Engineer: The target is nucleoside 2-deoxyribosyltransferase: MKFYIAARFDKRDEVKELHKVLIETGHEIVGDWTGHQPIKPYDKNQDMAKEYSVDDINSAKDADVFIILSDEAGTGMYVELGAAIASNLLIGKPKIYAVGEHNSRSMFYFHPSVERFSSVEDVLSVI

The starting antibody Fv, with its heavy chain (HC) and light chain (LC) each numbered sequentially, is: VH: QVQLQESGPGLVKPSETLSLTCTVSGFTPRYPLNHWVRQAPGKGLEWLGVILNTVPIKYNTPFTSRLTISVDTSKNQFSLKLSSVTAADTAVYYCARLTVYEGTHWGQGTLVTVSS VL: EIVLTQSPDFQSVTPKEKVTITCRASQSVSKFLHWYQQKPDQSPKLLIKHATELQSGIPSRFSGSGSGTDFTLTINSLEAEDAATYYCQQNYNGLYTFGQGTKLEIK

Here is the predicted structure of the unmutated complex.
């Protein structure tokens, strides 16, 4: 299955390790954003912000499995969640999982297309 | 740098529970992916199951009712329990990390014989 | 369940010859097919990963090819130390299966 992992940029090293385990369990990664440059402030990095936002949204909607690592902060990962939800409603994919202790901070984590789990390990145990 | 070592009884009576422990030394990744594999004498390799961190994520279908894989993170160990054993469970048991990024790592294997 | 069928089960071979071992999956495993060597009384050793990638430290006479359902391990110019049992293994979508094995012996 093709996976997209949404998280805060500051968690990119954890996501890199998670990508490795997904490959080791016979899955593929779409939209590996962990190699993106830090581009804040965005108004001074507009071309990269355009490119990254297009790539990340396309990958999030085109995945088989979308996982968001819940966080007490962050904004871009919620936009990607919205794209995944809309795609699920339109074409039945991706399957959407919200992971971690902060996965009740938004009413969108309770959308019927979203399943909430405490860990990625739990997600892998059910798919 | 990673080393795995199986330990446990080499003889188990029929109908009892086979219990093995794997001790891991050296590098431990953030998401350790640990396996049990067995090989009956003169036969091929048979995958039993895999645990990611502390969560068993898959068991081989014939073993789902009898097999438990668990982790003791304080001792850097993971364990196998196979209940209701018969002579067909006689095998060399390997613990392994079947990661291909850095190559696979296997224990030496331990023979467990199921006999009265 | 994905079944891996190796061919042949056994082969007696002359040193310096080219050896080909095949592995057929009952359904597509994409590139998630790996090859192992096991010598008597030893743990298995990874040779080829993701169908075609030679593992570090493995001699270049070993190579792998294929994708999907049909895979091949090739040993160019067999050496005496290559006498072993060879297994293919798949991990597509998180389930792990080994082929039944192919035993190579030296004539």
């Amino acid at each position: 299955m093709k996976f997209y992992i949404a998280a805060r940029f500051d968690k990119r090293d954890e996501v890199k390790e998670l990508h490795k385990v997904l490959i080791e369990t016979g899955h593929e990664i779409v939209g590996d954003w962990t190699g993106h440059q830090p581009i804040k402030p965005y108004d001074k990095n507009q071309d990269m912000a355009k490119e990254y936002s297009v790539d990340d949204i396309n990958s999030a909607k085109d995945a088989d499995v979308f996982i968001i690592l819940s966080d007490e902060a962050g904004t871009g990962m919620y936009v990607e969640l919205g794209a995944a939800i809309a795609s699920n409603l339109l074409i039945g994919k991706p399957k959407i999982y919200a992971v971690g202790e902060h996965n009740s901070r938004s009413m969108f984590y309770f959308h019927p297309s979203v399943e909430r789990f405490s860990s990625v390990e739990d997600v892998l145990s059910v798919i | 740098q990673v080393q795995l070592q199986e330990s446990g009884p080499g003889l188990v009576k029929p109908s009892e529970t086979l219990s093995l422990t794997c001790t891991v030394s050296g590098f431990t990744p953030r998401y350790p992916l640990n396996h049990w594999v067995r090989q009956a004498p003169g036969k091929g390799l048979e995958w039993l199951g895999v645990i990611l961190n502390t969560v068993p994520i898959k068991y081989n279908t014939p073993f789902t009712s009898r097999l438990t894989i668990s982790v003791d993170t304080s001792k850097n160990q993971f364990s196998l329990k196979l209940s209701s054993v018969t002579a067909a469970d006689t095998a060399v048991y390997y613990c392994a990390r079947l990661t291909v990024y850095e190559g696979t790592h296997w224990g030496q294997g331990t023979l467990v014989t199921v006999s009265s | 369940e994905i079944v891996l069928t190796q061919s042949p089960d056994f082969q007696s071979v002359t040193p310096k010859e080219k050896v080909t071992i095949t592995c057929r999956a009952s359904q597509s495993v994409s590139k998630f097919l790996h090859w192992y060597q096991q010598k008597p009384d030893q743990s298995p050793k990874l040779l080829i990963k993701h169908a075609t990638e030679l593992q570090s430290g493995i001699p270049s006479r070993f190579s792998g090819s294929g994708s999907g359902t049909d895979f091949t391990l090739t040993i160019n110019s067999l050496e005496a130390e290559d006498a072993a049992t060879y297994y293919c293994q798949q991990n597509y979508n998180g389930l792990y299966t080994f082929g039944q094995g192919t035993k190579l012996e030296i004539k």

Analyst: All structures here are computed, so every effect on binding is a prediction rather than a measurement.

Engineer: What happens in the first round, with HC L33Y in CDR-H1 and HC V55G in CDR-H2?

Analyst: Predicted binding is much weaker. HC Leu33 sits against target Val21 and Thr25, and HC Val55 against target Glu121, but the variant cannot be placed reliably. Tyrosine may crowd its site, while glycine removes a packing side chain.

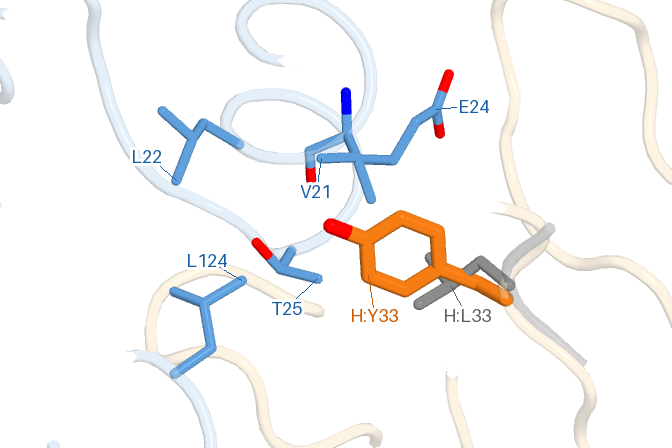
HC L33Y laid onto the earlier pose near target Val21 and Thr25, with the old side chain gray, the new one orange and target residues blue. In every panel, a dashed line is a polar contact in that particular model; a bond that most other predictions lack is treated as absent in the text.

Engineer: And pairing HC V55G with HC I57A, both in CDR-H2?

Analyst: Again predicted binding is far weaker, with no dependable pose. HC Ile57 rests on target Leu124 and Ser125, so shortening it along with HC Val55 plausibly strips too much packing from that helix.

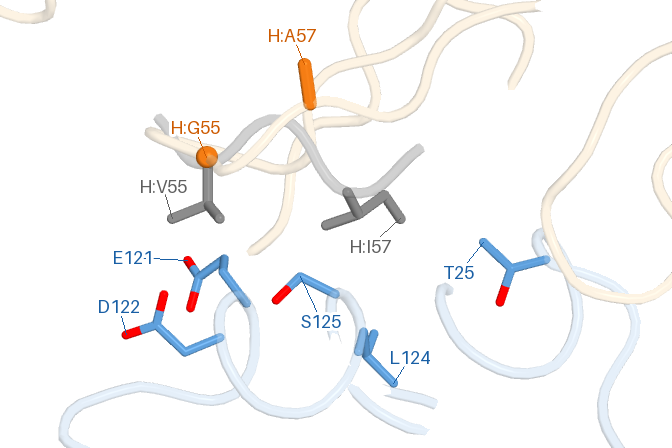
HC V55G and I57A with target Glu121, Leu124 and Ser125.

Engineer: What about HC I57Q with HC T99G in CDR-H3?

Analyst: Predicted binding is stronger, and this becomes the best design so far. HC Gln57 keeps isoleucine's packing on target Leu124 and Ser125, and its amide adds hydrogen bonds to the backbone of target Glu121 and Ser125. HC Gly99 only grazes target Glu24, where threonine packed. The new bonds may help, but neither swap is tested alone.

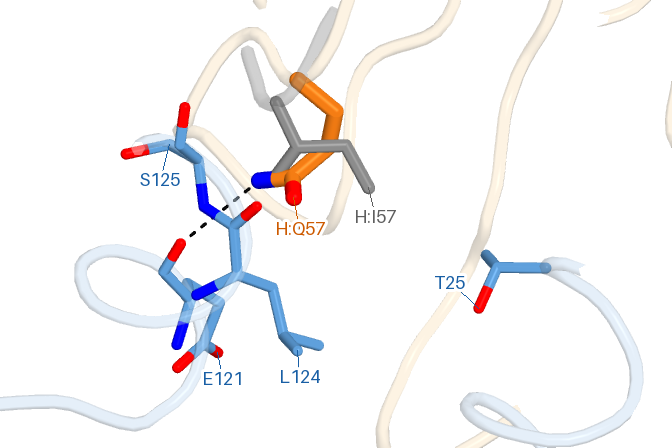
HC I57Q with target Glu121, Leu124 and Ser125.

Engineer: From there, how do HC L33I and LC F32S, in CDR-L1, fare?

Analyst: They make predicted binding much weaker. HC Ile33 keeps leucine's contact with target Val21 but loses Thr25. LC Phe32 lies across target Gly26, His27 and Glu28, whereas the small serine just brushes Gly26. Either loss of packing could contribute.

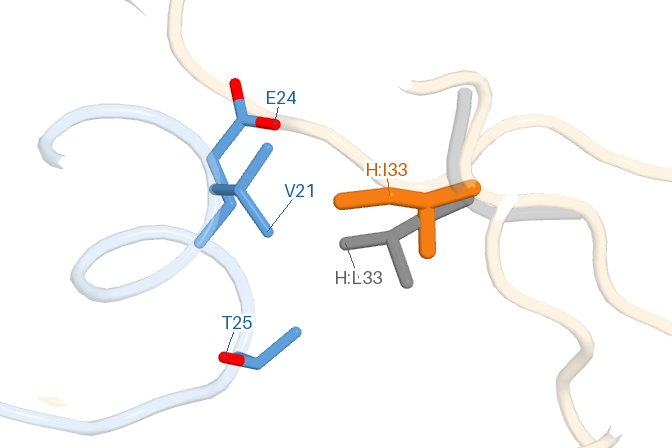
HC L33I with target Val21, Glu24 and Thr25.

Engineer: What comes of HC V55R with LC Y96K in CDR-L3?

Analyst: Predicted binding is far weaker, and the pose changes. Before, HC Val55 meets target Glu121 and LC Tyr96 hydrogen-bonds to the backbone of target Glu24. Now HC Arg55 bonds to the backbone of target Gly35, while LC Lys96 forms a salt bridge with target Glu51 but lies near the like charge of target Lys50. These long, positive side chains may fit the original site poorly.

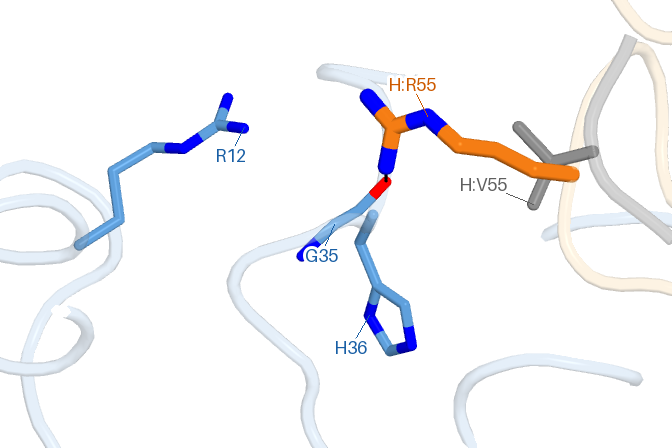
HC V55R, with the old binder laid onto the new pose, near target Arg12, Gly35 and His36.

Engineer: How about LC L95Q alone, in CDR-L3?

Analyst: Predicted binding is about the same, so the swap is not kept. Neither leucine nor glutamine holds a consistent target contact. Nearby, LC Asn93 gains a main-chain hydrogen bond with target Thr25, without evident benefit.

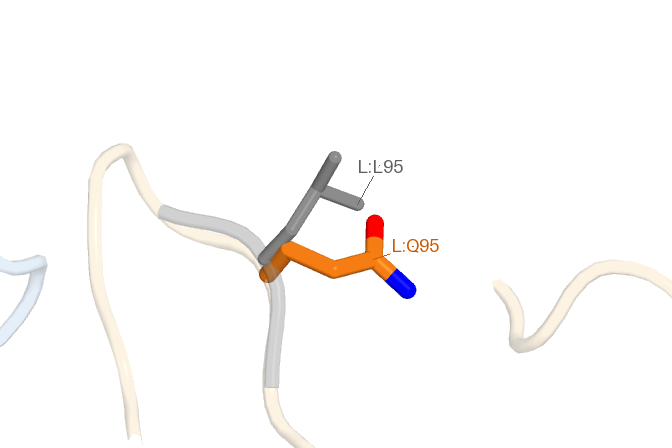
LC L95Q, with no target residue close enough to be drawn.

Engineer: And its neighbor, LC Y96Q?

Analyst: That gives stronger predicted binding and joins the best design so far. Tyrosine's hydrogen bond to the backbone of target Glu24 disappears, and glutamine makes no lasting target contact. The contacts do not explain the gain.

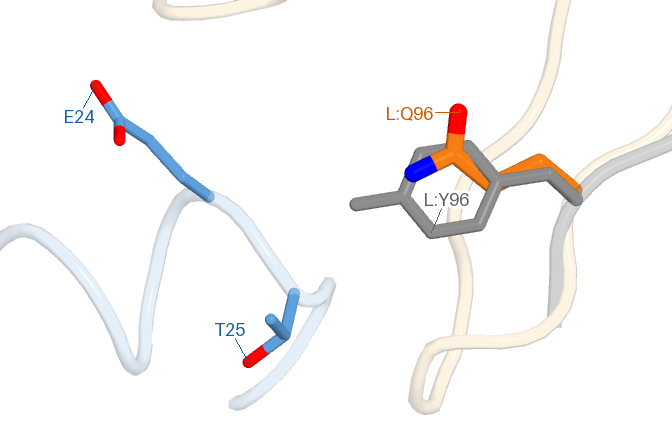
LC Y96Q with target Glu24 and Thr25.

Engineer: What does a round with HC Y101K in CDR-H3 and LC N93E in CDR-L3 give?

Analyst: Much weaker predicted binding, and no trustworthy pose. HC Tyr101 lies against target Lys20, Ile23 and Glu24. LC Asn93 hydrogen-bonds to target His27 and the Met1 backbone, and its main chain pairs with target Thr25 and Gly26. Lysine might repel target Lys20, and glutamate lacks asparagine's side-chain donor, but the effects cannot be separated.

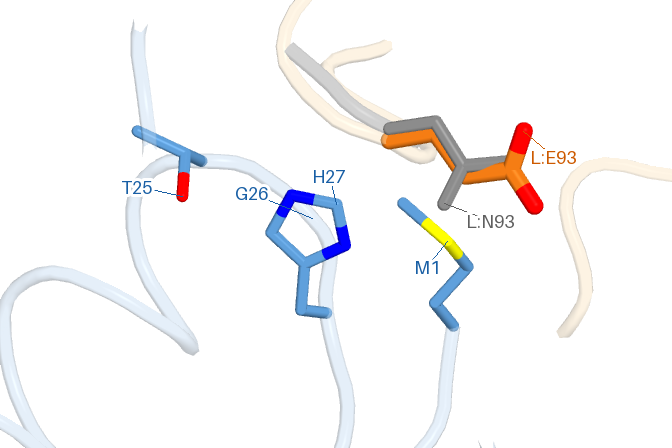
LC N93E laid onto the earlier pose near target Met1, Thr25, Gly26 and His27.

Engineer: What about HC L33T with HC G99P?

Analyst: Predicted binding comes out far weaker. HC Leu33 now nestles against target Val21, Glu24 and Thr25, with HC Gly99 skimming Glu24. The variant's placement is uncertain, though threonine offers less nonpolar surface, and proline restricts the loop and removes a backbone donor.

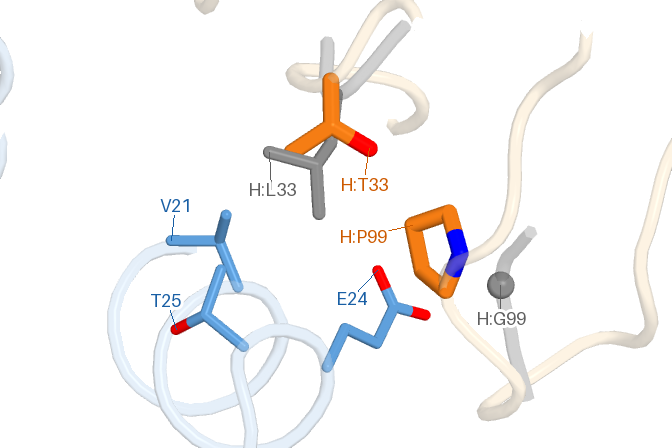
HC L33T and G99P laid onto the earlier pose near target Val21, Glu24 and Thr25.

Engineer: And HC N53G in CDR-H2 with HC Y101D?

Analyst: Predicted binding is essentially unchanged, and the pair is set aside. HC Gly53 gives up asparagine's hydrogen bond and packing with target Glu121. HC Asp101 trades tyrosine's broad contact for a faint touch on target Ile23, and HC Val100 loses its backbone bond to target Glu24. The contacts leave unexplained why this costs so little.

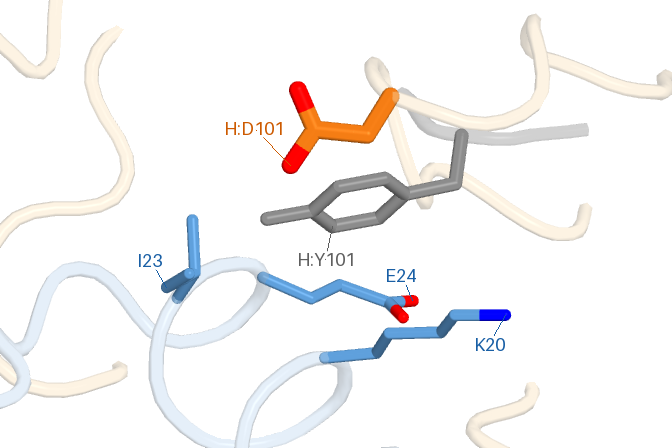
HC Y101D with target Lys20, Ile23 and Glu24.

Engineer: How do HC Q57H and LC Y92N, in CDR-L3, compare?

Analyst: Predicted binding is weaker. HC His57 packs and bonds only at target Leu124, losing glutamine's reach to Glu121 and Ser125. LC position 92 scarcely meets target Thr25 and Gly26 either way. Elsewhere, HC Leu52 exchanges target Val21 for Leu124, LC Phe32 leaves target Glu28, and LC Asn93 loses its bond to target Met1, suggesting that the pair unsettles the wider fit.

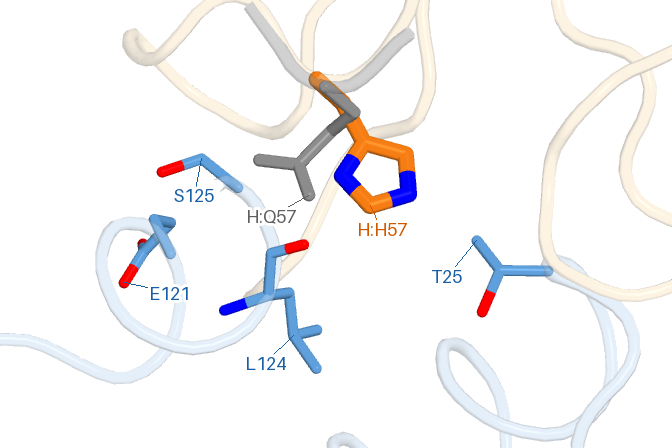
HC Q57H with target Glu121, Leu124 and Ser125.

Engineer: What does HC R30Y in CDR-H1 do alone?

Analyst: It leaves predicted binding much weaker. HC Arg30 forms a salt bridge with target Glu14 and leans on Glu17. The variant has no reliable pose, and neutral tyrosine cannot supply that charge pairing.

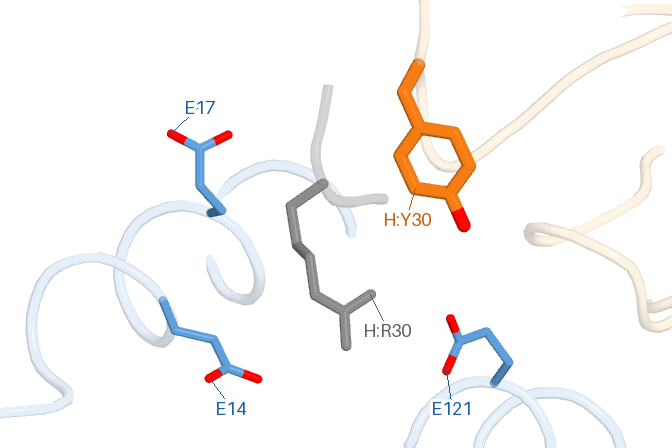
HC R30Y laid onto the earlier pose near target Glu14, Glu17 and Glu121.

Engineer: And HC R30N?

Analyst: Here too predicted binding is far weaker, and the pose is unresolved. Asparagine is polar, but short and uncharged. Since both a large and a small neutral residue fare badly, arginine's charge and reach toward target Glu14 probably matter.

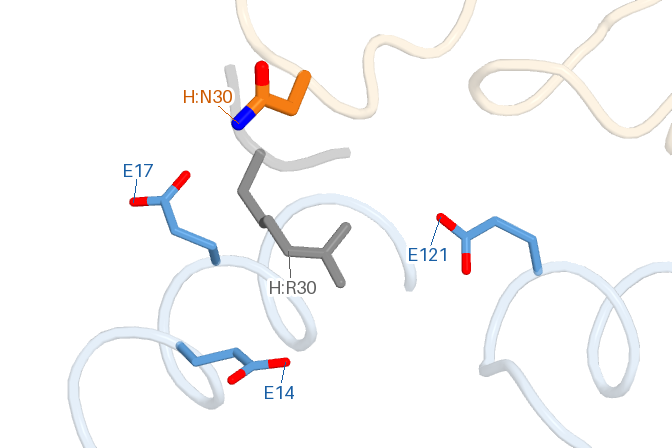
HC R30N laid onto the earlier pose near target Glu14, Glu17 and Glu121.

Engineer: What happens when HC Y101D is combined with LC L95Q?

Analyst: Predicted binding is stronger, and both swaps are kept. HC Asp101 again only grazes target Ile23, giving up tyrosine's packing, and LC position 95 still has no stable target contact. HC Gly99 gains a backbone hydrogen bond to target Glu24, and HC Tyr31 gains packing on target Glu14. Meanwhile HC Leu33 leaves target Val21 and Thr25, and HC Lys58 loses a bond to the backbone of target Ile127. The interface may settle more favorably, but each swap appeared earlier in a neutral round, so neither earns sole credit.

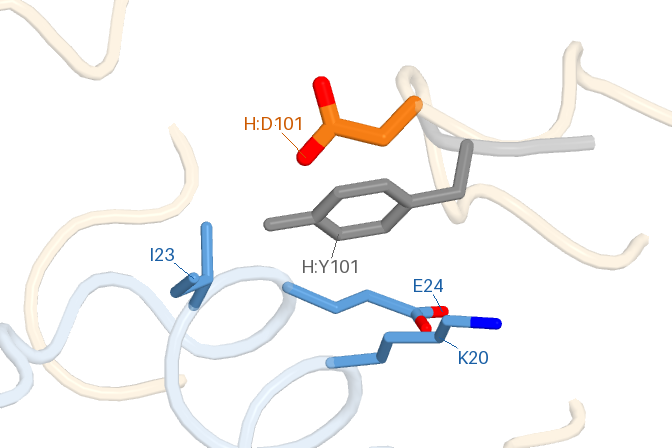
HC Y101D with target Lys20, Ile23 and Glu24.

Engineer: Which design is best overall?

Analyst: The one carrying HC I57Q, T99G and Y101D with LC L95Q and Y96Q. Its predicted binding is much stronger than the starting design's, and its interface is modeled with confidence. Its sequence is: VH: QVQLQESGPGLVKPSETLSLTCTVSGFTPRYPLNHWVRQAPGKGLEWLGVILNTVPQKYNTPFTSRLTISVDTSKNQFSLKLSSVTAADTAVYYCARLGVDEGTHWGQGTLVTVSS VL: EIVLTQSPDFQSVTPKEKVTITCRASQSVSKFLHWYQQKPDQSPKLLIKHATELQSGIPSRFSGSGSGTDFTLTINSLEAEDAATYYCQQNYNGQQTFGQGTKLEIK

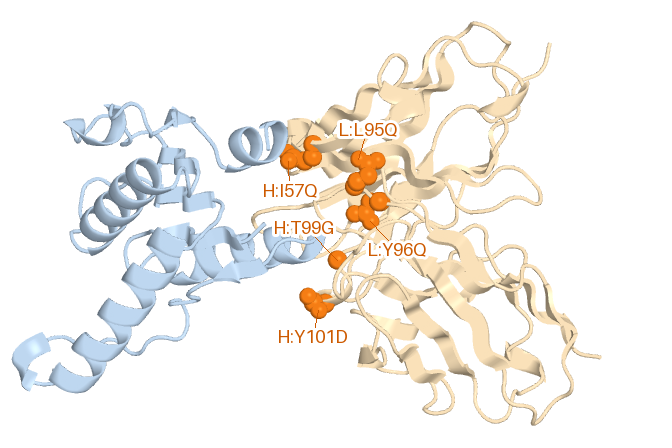
The whole final complex, with the target pale blue, the binder pale orange and side chains that differ from the start as orange spheres.

Engineer: So what does this target want from a binder?

Analyst: The predictions favor a long, positive side chain at HC 30, facing target Glu14 and Glu17. Beside it, HC Tyr31 and Leu52 cover target Val21, and HC Val55 meets target Glu121. At HC 57, the favored designs use glutamine, which both packs and bonds to the target backbone.

Around target Glu24 and the following loop, the best design relies on hydrogen bonds, largely involving backbone, from HC Gly99 and LC Asn91, Asn93 and Gly94. LC Phe32 covers target Gly26, and HC Glu102 pairs with target Lys20. Glutamine is preferred to tyrosine at LC 96, and HC 101 needs no aromatic ring.

The clearest thing to avoid is neutralizing HC Arg30. On the less certain evidence of paired swaps, the predictions also discourage replacing HC Leu33, putting glycine or arginine at HC 55 or proline at HC 99, shrinking LC Phe32, and adding charge at LC 93 or 96.